# Replacements in an antibody Fv against ribonuclease VapC

The target is the bacterial ribonuclease VapC: MASFFVDTNVFLRFLTNDDPAKAKRAETLFRDALRGKVKLATSLLVIAEIVWTLESFYKLEKSDIAAKVEKILNTPNLFCPETPLLFMALDLYVHANIDFVDAYNAFHMKEQGLTEILTYDRKHFARIPWVQIGEL

The starting Fv, with VH and VL each numbered sequentially: VH: EVQLVQSGGDLVQPGGSLRLSCAVSGFTFRSYWYTWVRQAPGRGLEWVSLIFVSGNTFYADSVKGRFTISRDNSKNTLYLQMNSLRVEDTAVYYCARQNDNEDSGYSFAYWGQGTLVTVSS VL: DIQMTQSPSALSASVGDRVTITCQASQDVYDNLNWYQQKPGKAPKLLIYDASNLQTGVPSRFSGGGSGTDFTFTISSLQPEDIATYYCHQYVSGSFTFGQGTKVELK

Backbone model:
Amino acid sequence: MASFFVDTNVFLRFLTNDDPAKAKRAETLFRDALRGKVKLATSLLVIAEIVWTLESFYKLEKSDIAAKVEKILNTPNLFCPETPLLFMALDLYVHANIDFVDAYNAFHMKEQGLTEILTYDRKHFARIPWVQIGEL
Amino acid sequence: EVQLVQSGGDLVQPGGSLRLSCAVSGFTFRSYWYTWVRQAPGRGLEWVSLIFVSGNTFYADSVKGRFTISRDNSKNTLYLQMNSLRVEDTAVYYCARQNDNEDSGYSFAYWGQGTLVTVSS
Amino acid sequence: DIQMTQSPSALSASVGDRVTITCQASQDVYDNLNWYQQKPGKAPKLLIYDASNLQTGVPSRFSGGGSGTDFTFTISSLQPEDIATYYCHQYVSGSFTFGQGTKVELK
Repeated sequence: MASFFVDTNVFLRFLTNDDPAKAKRAETLFRDALRGKVKLATSLLVIAEIVWTLESFYKLEKSDIAAKVEKILNTPNLFCPETPLLFMALDLYVHANIDFVDAYNAFHMKEQGLTEILTYDRKHFARIPWVQIGEL
Repeated sequence: EVQLVQSGGDLVQPGGSLRLSCAVSGFTFRSYWYTWVRQAPGRGLEWVSLIFVSGNTFYADSVKGRFTISRDNSKNTLYLQMNSLRVEDTAVYYCARQNDNEDSGYSFAYWGQGTLVTVSS
Repeated sequence: DIQMTQSPSALSASVGDRVTITCQASQDVYDNLNWYQQKPGKAPKLLIYDASNLQTGVPSRFSGGGSGTDFTFTISSLQPEDIATYYCHQYVSGSFTFGQGTKVELK
């Protein structure tokens, strides 16, 4: 069982080092998780917020964002729901010109056995092999 | 210098099996998408299969259930396992790697030299 | 599957001529379309991606345009090294299909 939930801004300090003191404290926290001293949890909504913030506010390239998020998801004793889908969503995010949330939803709908989506973003969803664009 | 070197082409009988290989060098193999495209003699190009970095795979309807695309990141090699071969599978088979630019992953910028597969009795 | 029809299937032109090839999709493919060049005995070469973007290292005499179901590929001034077959390729919803090709020859 996790001992603590980790909010978005803790990850952002660690990933950006825009506040060195807070970044060092976050690094210590994740090192303690690596060593098994604490068990941490977060949510897929925190992951989505990290991606959006790194792209929109920090203006990082998609491949840099994906590498940073993969580092978080690979942290021992840090638990996030649907981690396999998040890795697959990062692949589409970097390579298919698709927003991260849209890529996640494409895999999420596939897990539900759904292949047809209703969307106004037809062009981008049409790039996803298992997705069919429904009528609006 | 990105190089894709193909092997495994042969003459086989209908119903037979064959495994094509595509050895990749000059970059980080595991970070890219790969595809197989074939061309029957005197005919146009036909897409066969695609594999993502995540390992998800996709196939043309004409080969689904008979062909399997795979990758071995430790050997920097892409494979196409072809089972239940038919005469209409006779073609030059090309492997290809996706474009370098982010967001252009369904465009294929680097190609192997092609290998001939002949299916006849 | 989405059918891609190229026109013409073959053409002859002189050095310096403007060459235009069209590609028509049986349904909307948006701008999810590439153009490839293939010389005899060689693998395809990517020229244009996402309908209109020129691939790095490709001469500026090549261009692409259109969207939806109707696409054009243009060589502004044909050169001898442009003798090849040209293919459009769409990538919509797992239906990755090529046009039948357009063979370009010198007069």

All structures and changes in binding described here come from computation, not measurement.

## VH Q98Y and VL N32K

VH Gln98, in CDR-H3, rests against target His95 and hydrogen-bonds to it, while VL Asn32, in CDR-L1, hydrogen-bonds to target Arg127. For predicted binding, this pair of replacements is very harmful.

No reliable bound structure emerges, and the starting design remains the incumbent. Tyrosine may crowd His95, or lysine may be repelled by Arg127.

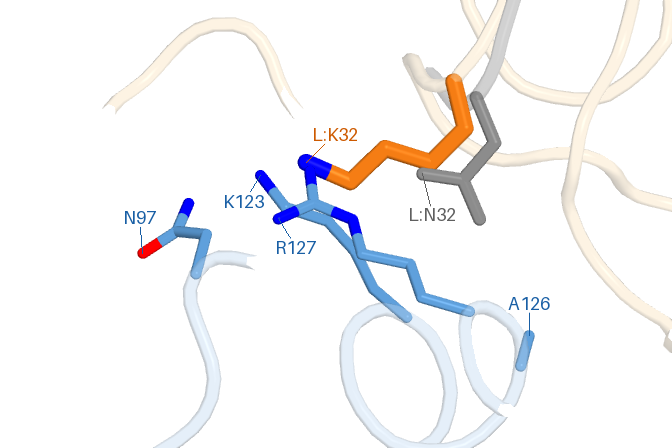
VL N32K laid onto the incumbent's pose near target Lys123 and Arg127, with the old side chain gray, the new one orange and target residues blue. Dashes in these pictures mark polar contacts in a single prediction; the text follows the consensus of the predictions, so the two can differ.

## VH W33T and VH F58M

VH Trp33, in CDR-H1, hydrogen-bonds to target Asp91 and covers Asp91, Leu92, His95 and Ala96 along a helix. VH Phe58, in CDR-H2, lies against target loop residues Pro129 and Trp130. The mutant is predicted to bind far more weakly and is set aside.

It cannot be placed on the target with confidence. Removing both aromatic side chains probably sacrifices much of the surface buried on binding.

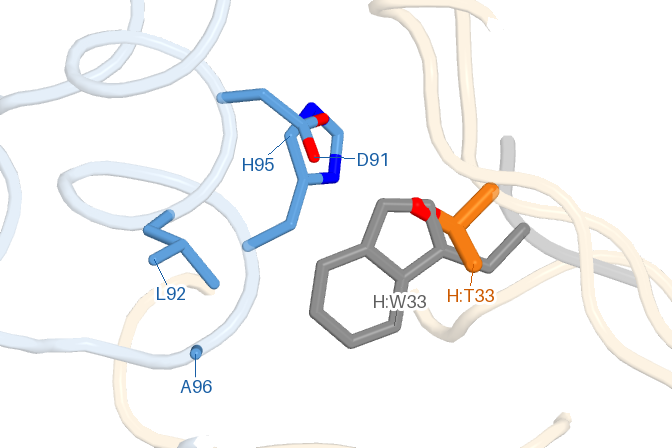
VH W33T beside target Asp91, Leu92, His95 and Ala96.

## VH Q98E and VH D103G

VH Gln98 contacts target His95. Further along CDR-H3, VH Asp103 forms a salt bridge with target Lys62 and hydrogen-bonds to the backbones of Val94 and Asn97. These replacements are expected to leave the Fv better able to bind, and the mutant becomes the incumbent.

VH Glu98 preserves the His95 contacts, while VH Gly103 keeps only the backbone bond to Val94. VH Val53 shifts its packing from target Asp91 to His95, and VH Glu102 settles against target Ser63. Glutamate may be a better partner for histidine, or glycine may relax the loop enough to offset the lost salt bridge. The mutant cannot separate these explanations.

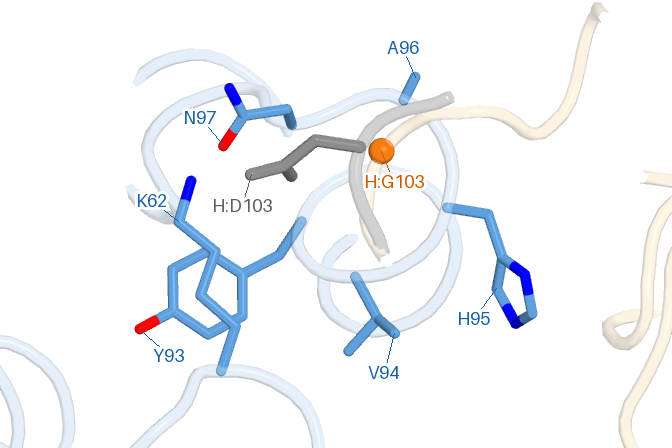
VH D103G near target Lys62, Val94 and Asn97.

## VH W33Y and VH E98Q

VH Trp33 spans target Asp91, Leu92 and His95, and VH Glu98, here returned to glutamine, bonds to His95. The computed effect on binding is severely damaging, so the incumbent stands.

There is no dependable pose to inspect. Tyrosine is aromatic but may not reproduce the shape and hydrogen-bond geometry of an indole. Losing the glutamate could also contribute.

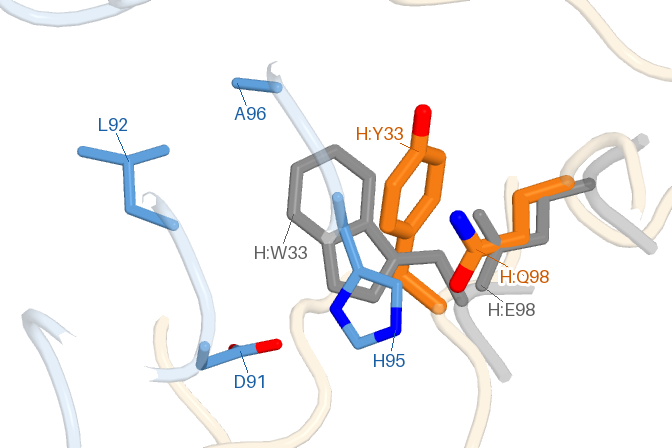
VH W33Y and VH E98Q around target Asp91, Leu92 and His95.

## VH F52D and VH G103D

VH Phe52, in CDR-H2, touches target Leu92 and Pro129, and VH Gly103 bonds to the backbone of target Val94. Putting aspartate at both positions is predicted to weaken binding sharply, and neither is kept.

The binding mode is uncertain. Since the starting design accommodates VH Asp103, suspicion falls mainly on VH Asp52, which would bring a negative charge to a nonpolar patch near target Asp91.

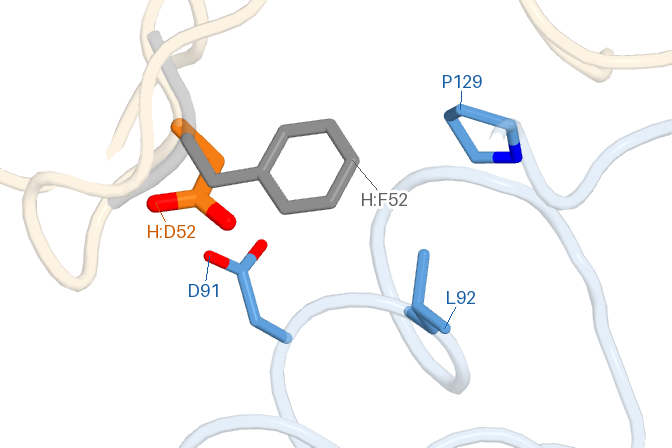
VH F52D near target Asp91, Leu92 and Pro129.

## VH S31N and VH W33N

In CDR-H1, VH Ser31 only grazes target His95, whereas VH Trp33 lies broadly across the same helix. This mutant is expected to be far less able to bind and is dropped.

No convincing complex is found. Asparagine can donate a hydrogen bond, but it probably cannot stand in for tryptophan's broad ring surface.

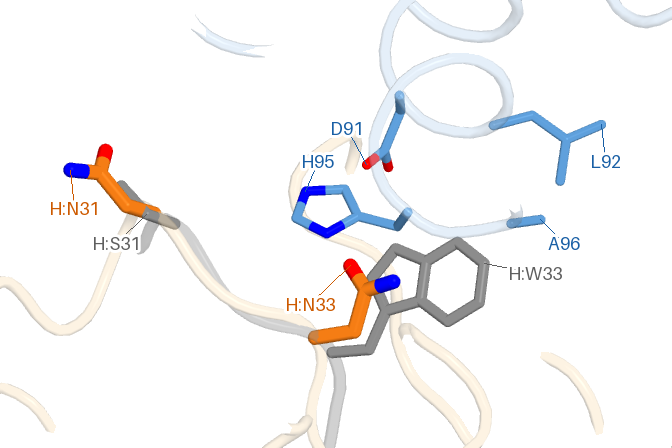
VH W33N and VH S31N beside target Asp91, Leu92 and His95.

## VH E98S and VH Y106K

VH Glu98 engages target His95. VH Tyr106, also in CDR-H3, leans on target Arg127 and hydrogen-bonds to its backbone. For modelled binding, the replacements are highly detrimental, and the incumbent stays.

VH Ser98 makes no lasting contact, and VH Lys106 keeps the backbone bond without the packing. Serine is probably too short to reach His95, and lysine brings like charge toward Arg127. New hydrogen bonds from VH Ser31 and VL Ser93 apparently do not compensate.

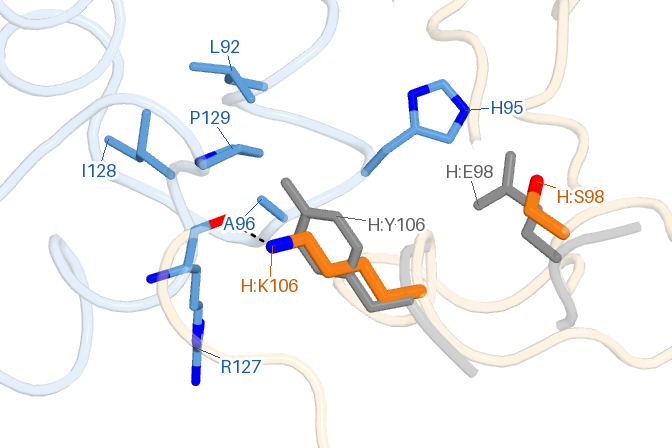
VH Y106K and VH E98S near target His95 and Arg127.

## VH G105Q and VL S93T

VH Gly105, in CDR-H3, pairs backbone to backbone with target His95. VL Ser93, in CDR-L3, does likewise with target Ala126 and also bonds to the backbone of Val131. The prediction is a large loss of binding, so both replacements are discarded.

With no trustworthy pose, the cause is open. Close backbone contacts may leave little room for either glutamine or threonine's extra methyl group.

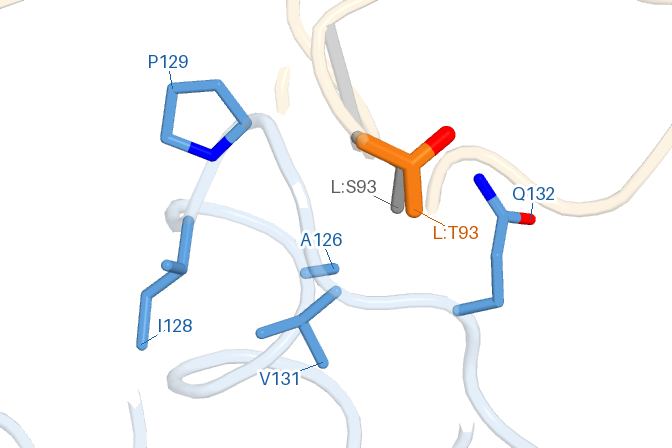
VL S93T near target Ala126, Pro129 and Val131.

## VH G105E and VL G94D

VH Gly105 and VL Gly94, the latter in CDR-L3, make backbone hydrogen bonds with target His95 and Pro129, respectively. The mutant is expected to bind much less well and is not retained.

Its position on the target is unresolved. Glycine permits close approaches and unusual backbone angles, which an acidic side chain could disrupt at either site.

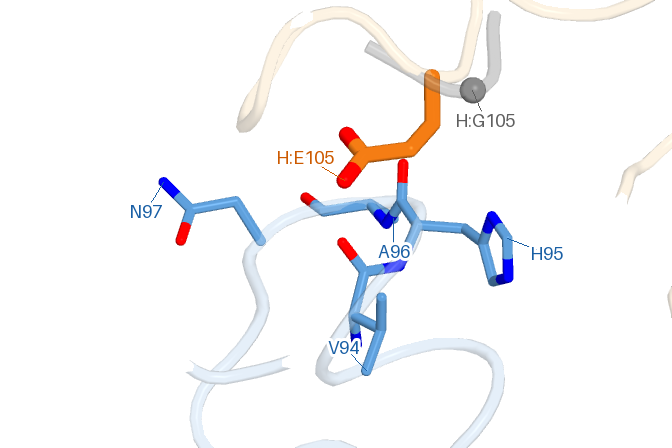
VH G105E laid onto the incumbent's pose near target Val94, His95 and Ala96.

## VH S31Q and VL N32W

VH Ser31 brushes target His95, and VL Asn32 hydrogen-bonds to target Arg127. For predicted binding, these replacements are essentially inconsequential, and the incumbent is unchanged.

VH Gln31 stays peripheral. VL Trp32 lies against target Lys123 and Arg127 and bonds to the Lys123 backbone. However, VL Asp31 loses its salt bridge to Arg127, VL Ser93 its bond to target Val131, and VH Phe52 its contact with target Pro129. Gains and losses plausibly cancel.

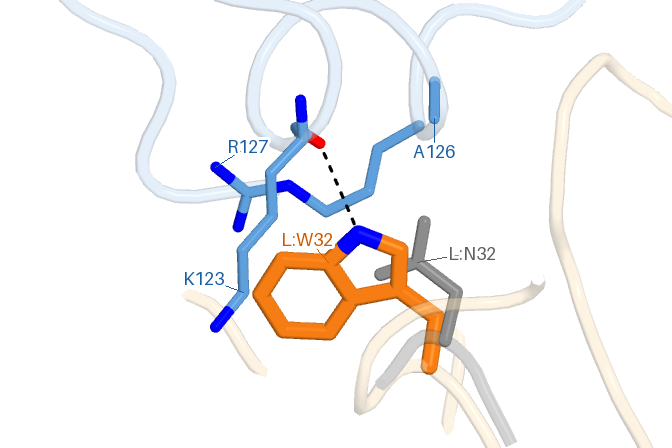
VL N32W beside target Lys123, Ala126 and Arg127.

## VH V53T and VH Y106L

VH Val53, in CDR-H2, touches target His95 and bonds through its backbone to Asp91. VH Tyr106 both packs and hydrogen-bonds at target Arg127. The pair is predicted to weaken binding and is left behind.

VH Thr53 keeps the backbone bond but loses His95, while VH Leu106 keeps the packing but loses the hydrogen bond. VH Ser54 also parts from target Met88. These losses probably outweigh a new bond from VL Asn32 to the backbone of target Lys123.

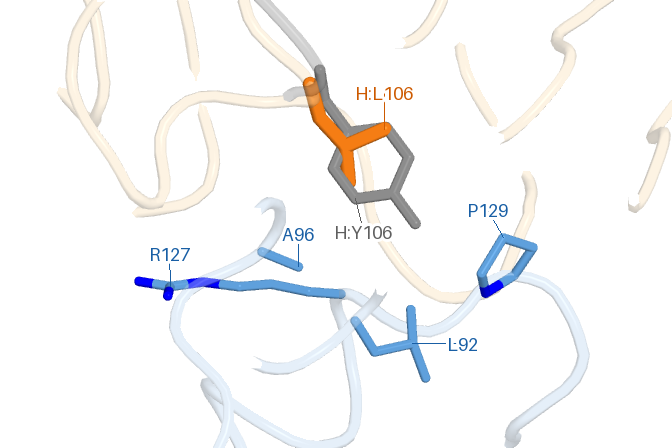
VH Y106L near target Leu92, Ala96 and Arg127.

## VH S54T and VL N32Y

VH Ser54, in CDR-H2, touches target Met88 and hydrogen-bonds to Asp91, while VL Asn32 bonds to target Arg127. This mutant is expected to be better able to bind and becomes the incumbent.

VH Thr54 retains serine's contacts and also reaches target Phe87. VL Tyr32 covers target Lys123, Ala126 and Arg127 and bonds to the Lys123 backbone. The losses elsewhere match those in the VL Trp32 mutant. Extra nonpolar contact may explain the gain, but a large ring at VL 32 does not guarantee one, and neither replacement can be credited alone.

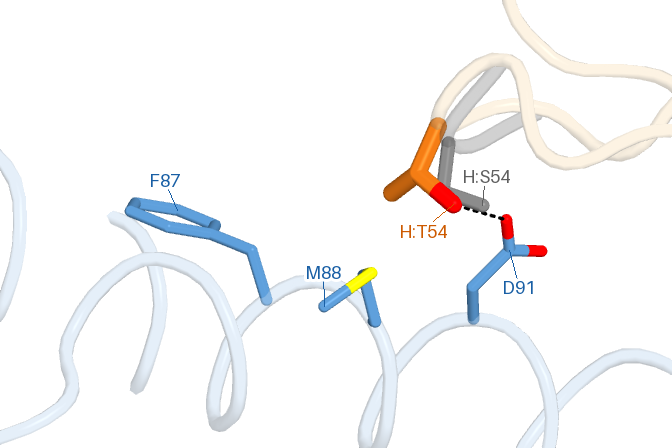
VH S54T beside target Phe87, Met88 and Asp91.

## VH G103S and VH G105L

VH Gly103 and VH Gly105 hold CDR-H3 against the backbones of target Val94 and His95. For computed binding, replacing them is very harmful, and both glycines stay.

No well-defined complex results, as with the glutamine and glutamate mutants at VH 105. This suggests that a side chain fits poorly there, although each comes with a second replacement.

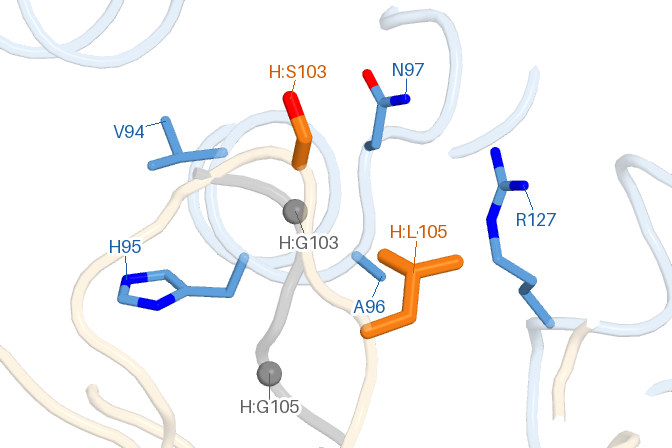
VH G105L and VH G103S laid onto the incumbent's pose near target Val94, His95 and Arg127.

## VH F58S and VH G103V

VH Phe58 rests on target Pro129 and Trp130, and VH Gly103 bonds to target Val94. Binding is predicted to fall steeply, so the incumbent holds.

VH Ser58 scarcely reaches Pro129, and VH Val103 loses the backbone bond and merely skims target His95. VH Glu102 loses its contacts with target Lys62, and VH Trp33 its packing against target Asp91. Serine probably leaves a gap, while branched valine may distort CDR-H3.

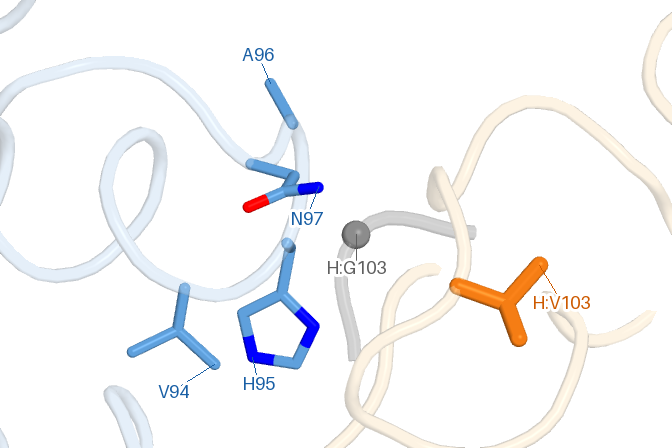
VH G103V near target Val94, His95 and Asn97.

## VH F52V and VH N56V

In the incumbent's CDR-H2, VH Phe52 touches target Leu92 and Trp130, and VH Asn56 touches target Phe107. The double valine mutant is expected to bind better and takes over as the incumbent.

VH Val52 now sits against target Asp91, and VH Val56 contacts Met88 as well as Phe107, although VH Tyr106 no longer leans on target Arg127. A nonpolar residue probably suits the Met88 and Phe107 patch better than an amide, and the smaller VH Val52 may help the loop settle. Their separate contributions are unknown.

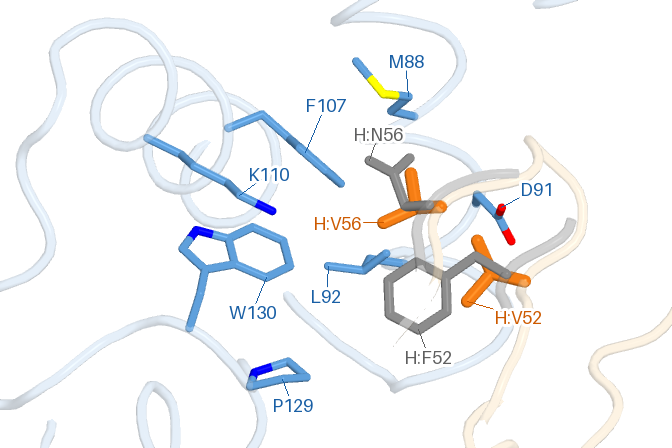
VH F52V and VH N56V among target Met88, Asp91, Leu92, Phe107 and Trp130.

## VH W33D and VH F58S

VH Trp33 covers the target helix around Asp91 and His95, and VH Phe58 meets target Pro129 and Trp130. For predicted binding, these replacements are severely harmful, and neither is adopted.

The mutant has no credible pose. It loses both aromatic surfaces, and the new aspartate would probably be repelled by Asp91.

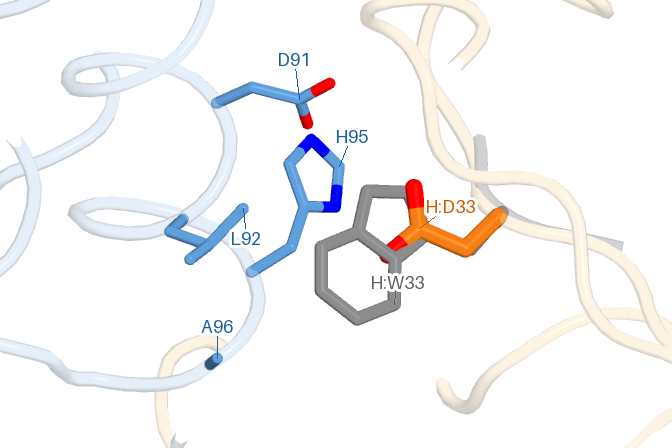
VH W33D laid onto the incumbent's pose beside target Asp91, Leu92 and His95.

## The final design

The best design overall is: VH: EVQLVQSGGDLVQPGGSLRLSCAVSGFTFRSYWYTWVRQAPGRGLEWVSLIVVTGVTFYADSVKGRFTISRDNSKNTLYLQMNSLRVEDTAVYYCARENDNEGSGYSFAYWGQGTLVTVSS VL: DIQMTQSPSALSASVGDRVTITCQASQDVYDYLNWYQQKPGKAPKLLIYDASNLQTGVPSRFSGGGSGTDFTFTISSLQPEDIATYYCHQYVSGSFTFGQGTKVELK

It carries VH F52V, S54T, N56V, Q98E and D103G, together with VL N32Y. Its interface is modelled with confidence, and its predicted binding is far better than that of the starting Fv.

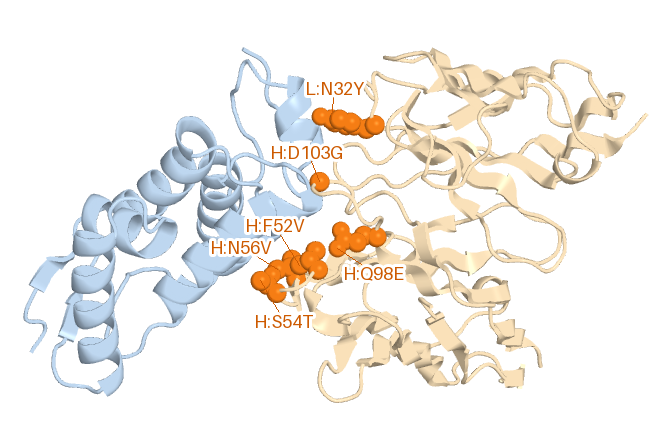
The whole final complex, with the target pale blue, the binder pale orange and side chains that differ from the start as orange spheres.

## What VapC wants from a binder

Because the replacements come in pairs, preferences at single positions are inferences. Along the target helix bearing Asp91 and His95, the predictions favor tryptophan at VH 33, valine at VH 53, a small hydroxyl residue such as threonine at VH 54, and a polar side chain long enough to reach His95, such as glutamate, at VH 98. Glycines at VH 103 and 105 appear to let CDR-H3 bond closely to the target backbone.

Nearby, they favor compact nonpolar residues at VH 52 and 56, the latter facing target Met88 and Phe107, and phenylalanine at VH 58 against target Pro129 and Trp130. Around target Lys123, Ala126 and Arg127, the favored design uses tyrosines at VL 32 and VH 106 to combine packing with hydrogen bonding, and keeps VL Ser93 and VL Gly94 small. VL Tyr30, Asp31 and Tyr91 also contact this region, and VH Glu102 meets target Lys62 and Ser63, but these positions are untested.

The predictions disfavor shrinking VH Trp33 or VH Phe58, adding side chains to the interface glycines, and placing like charges near target Asp91 or Arg127.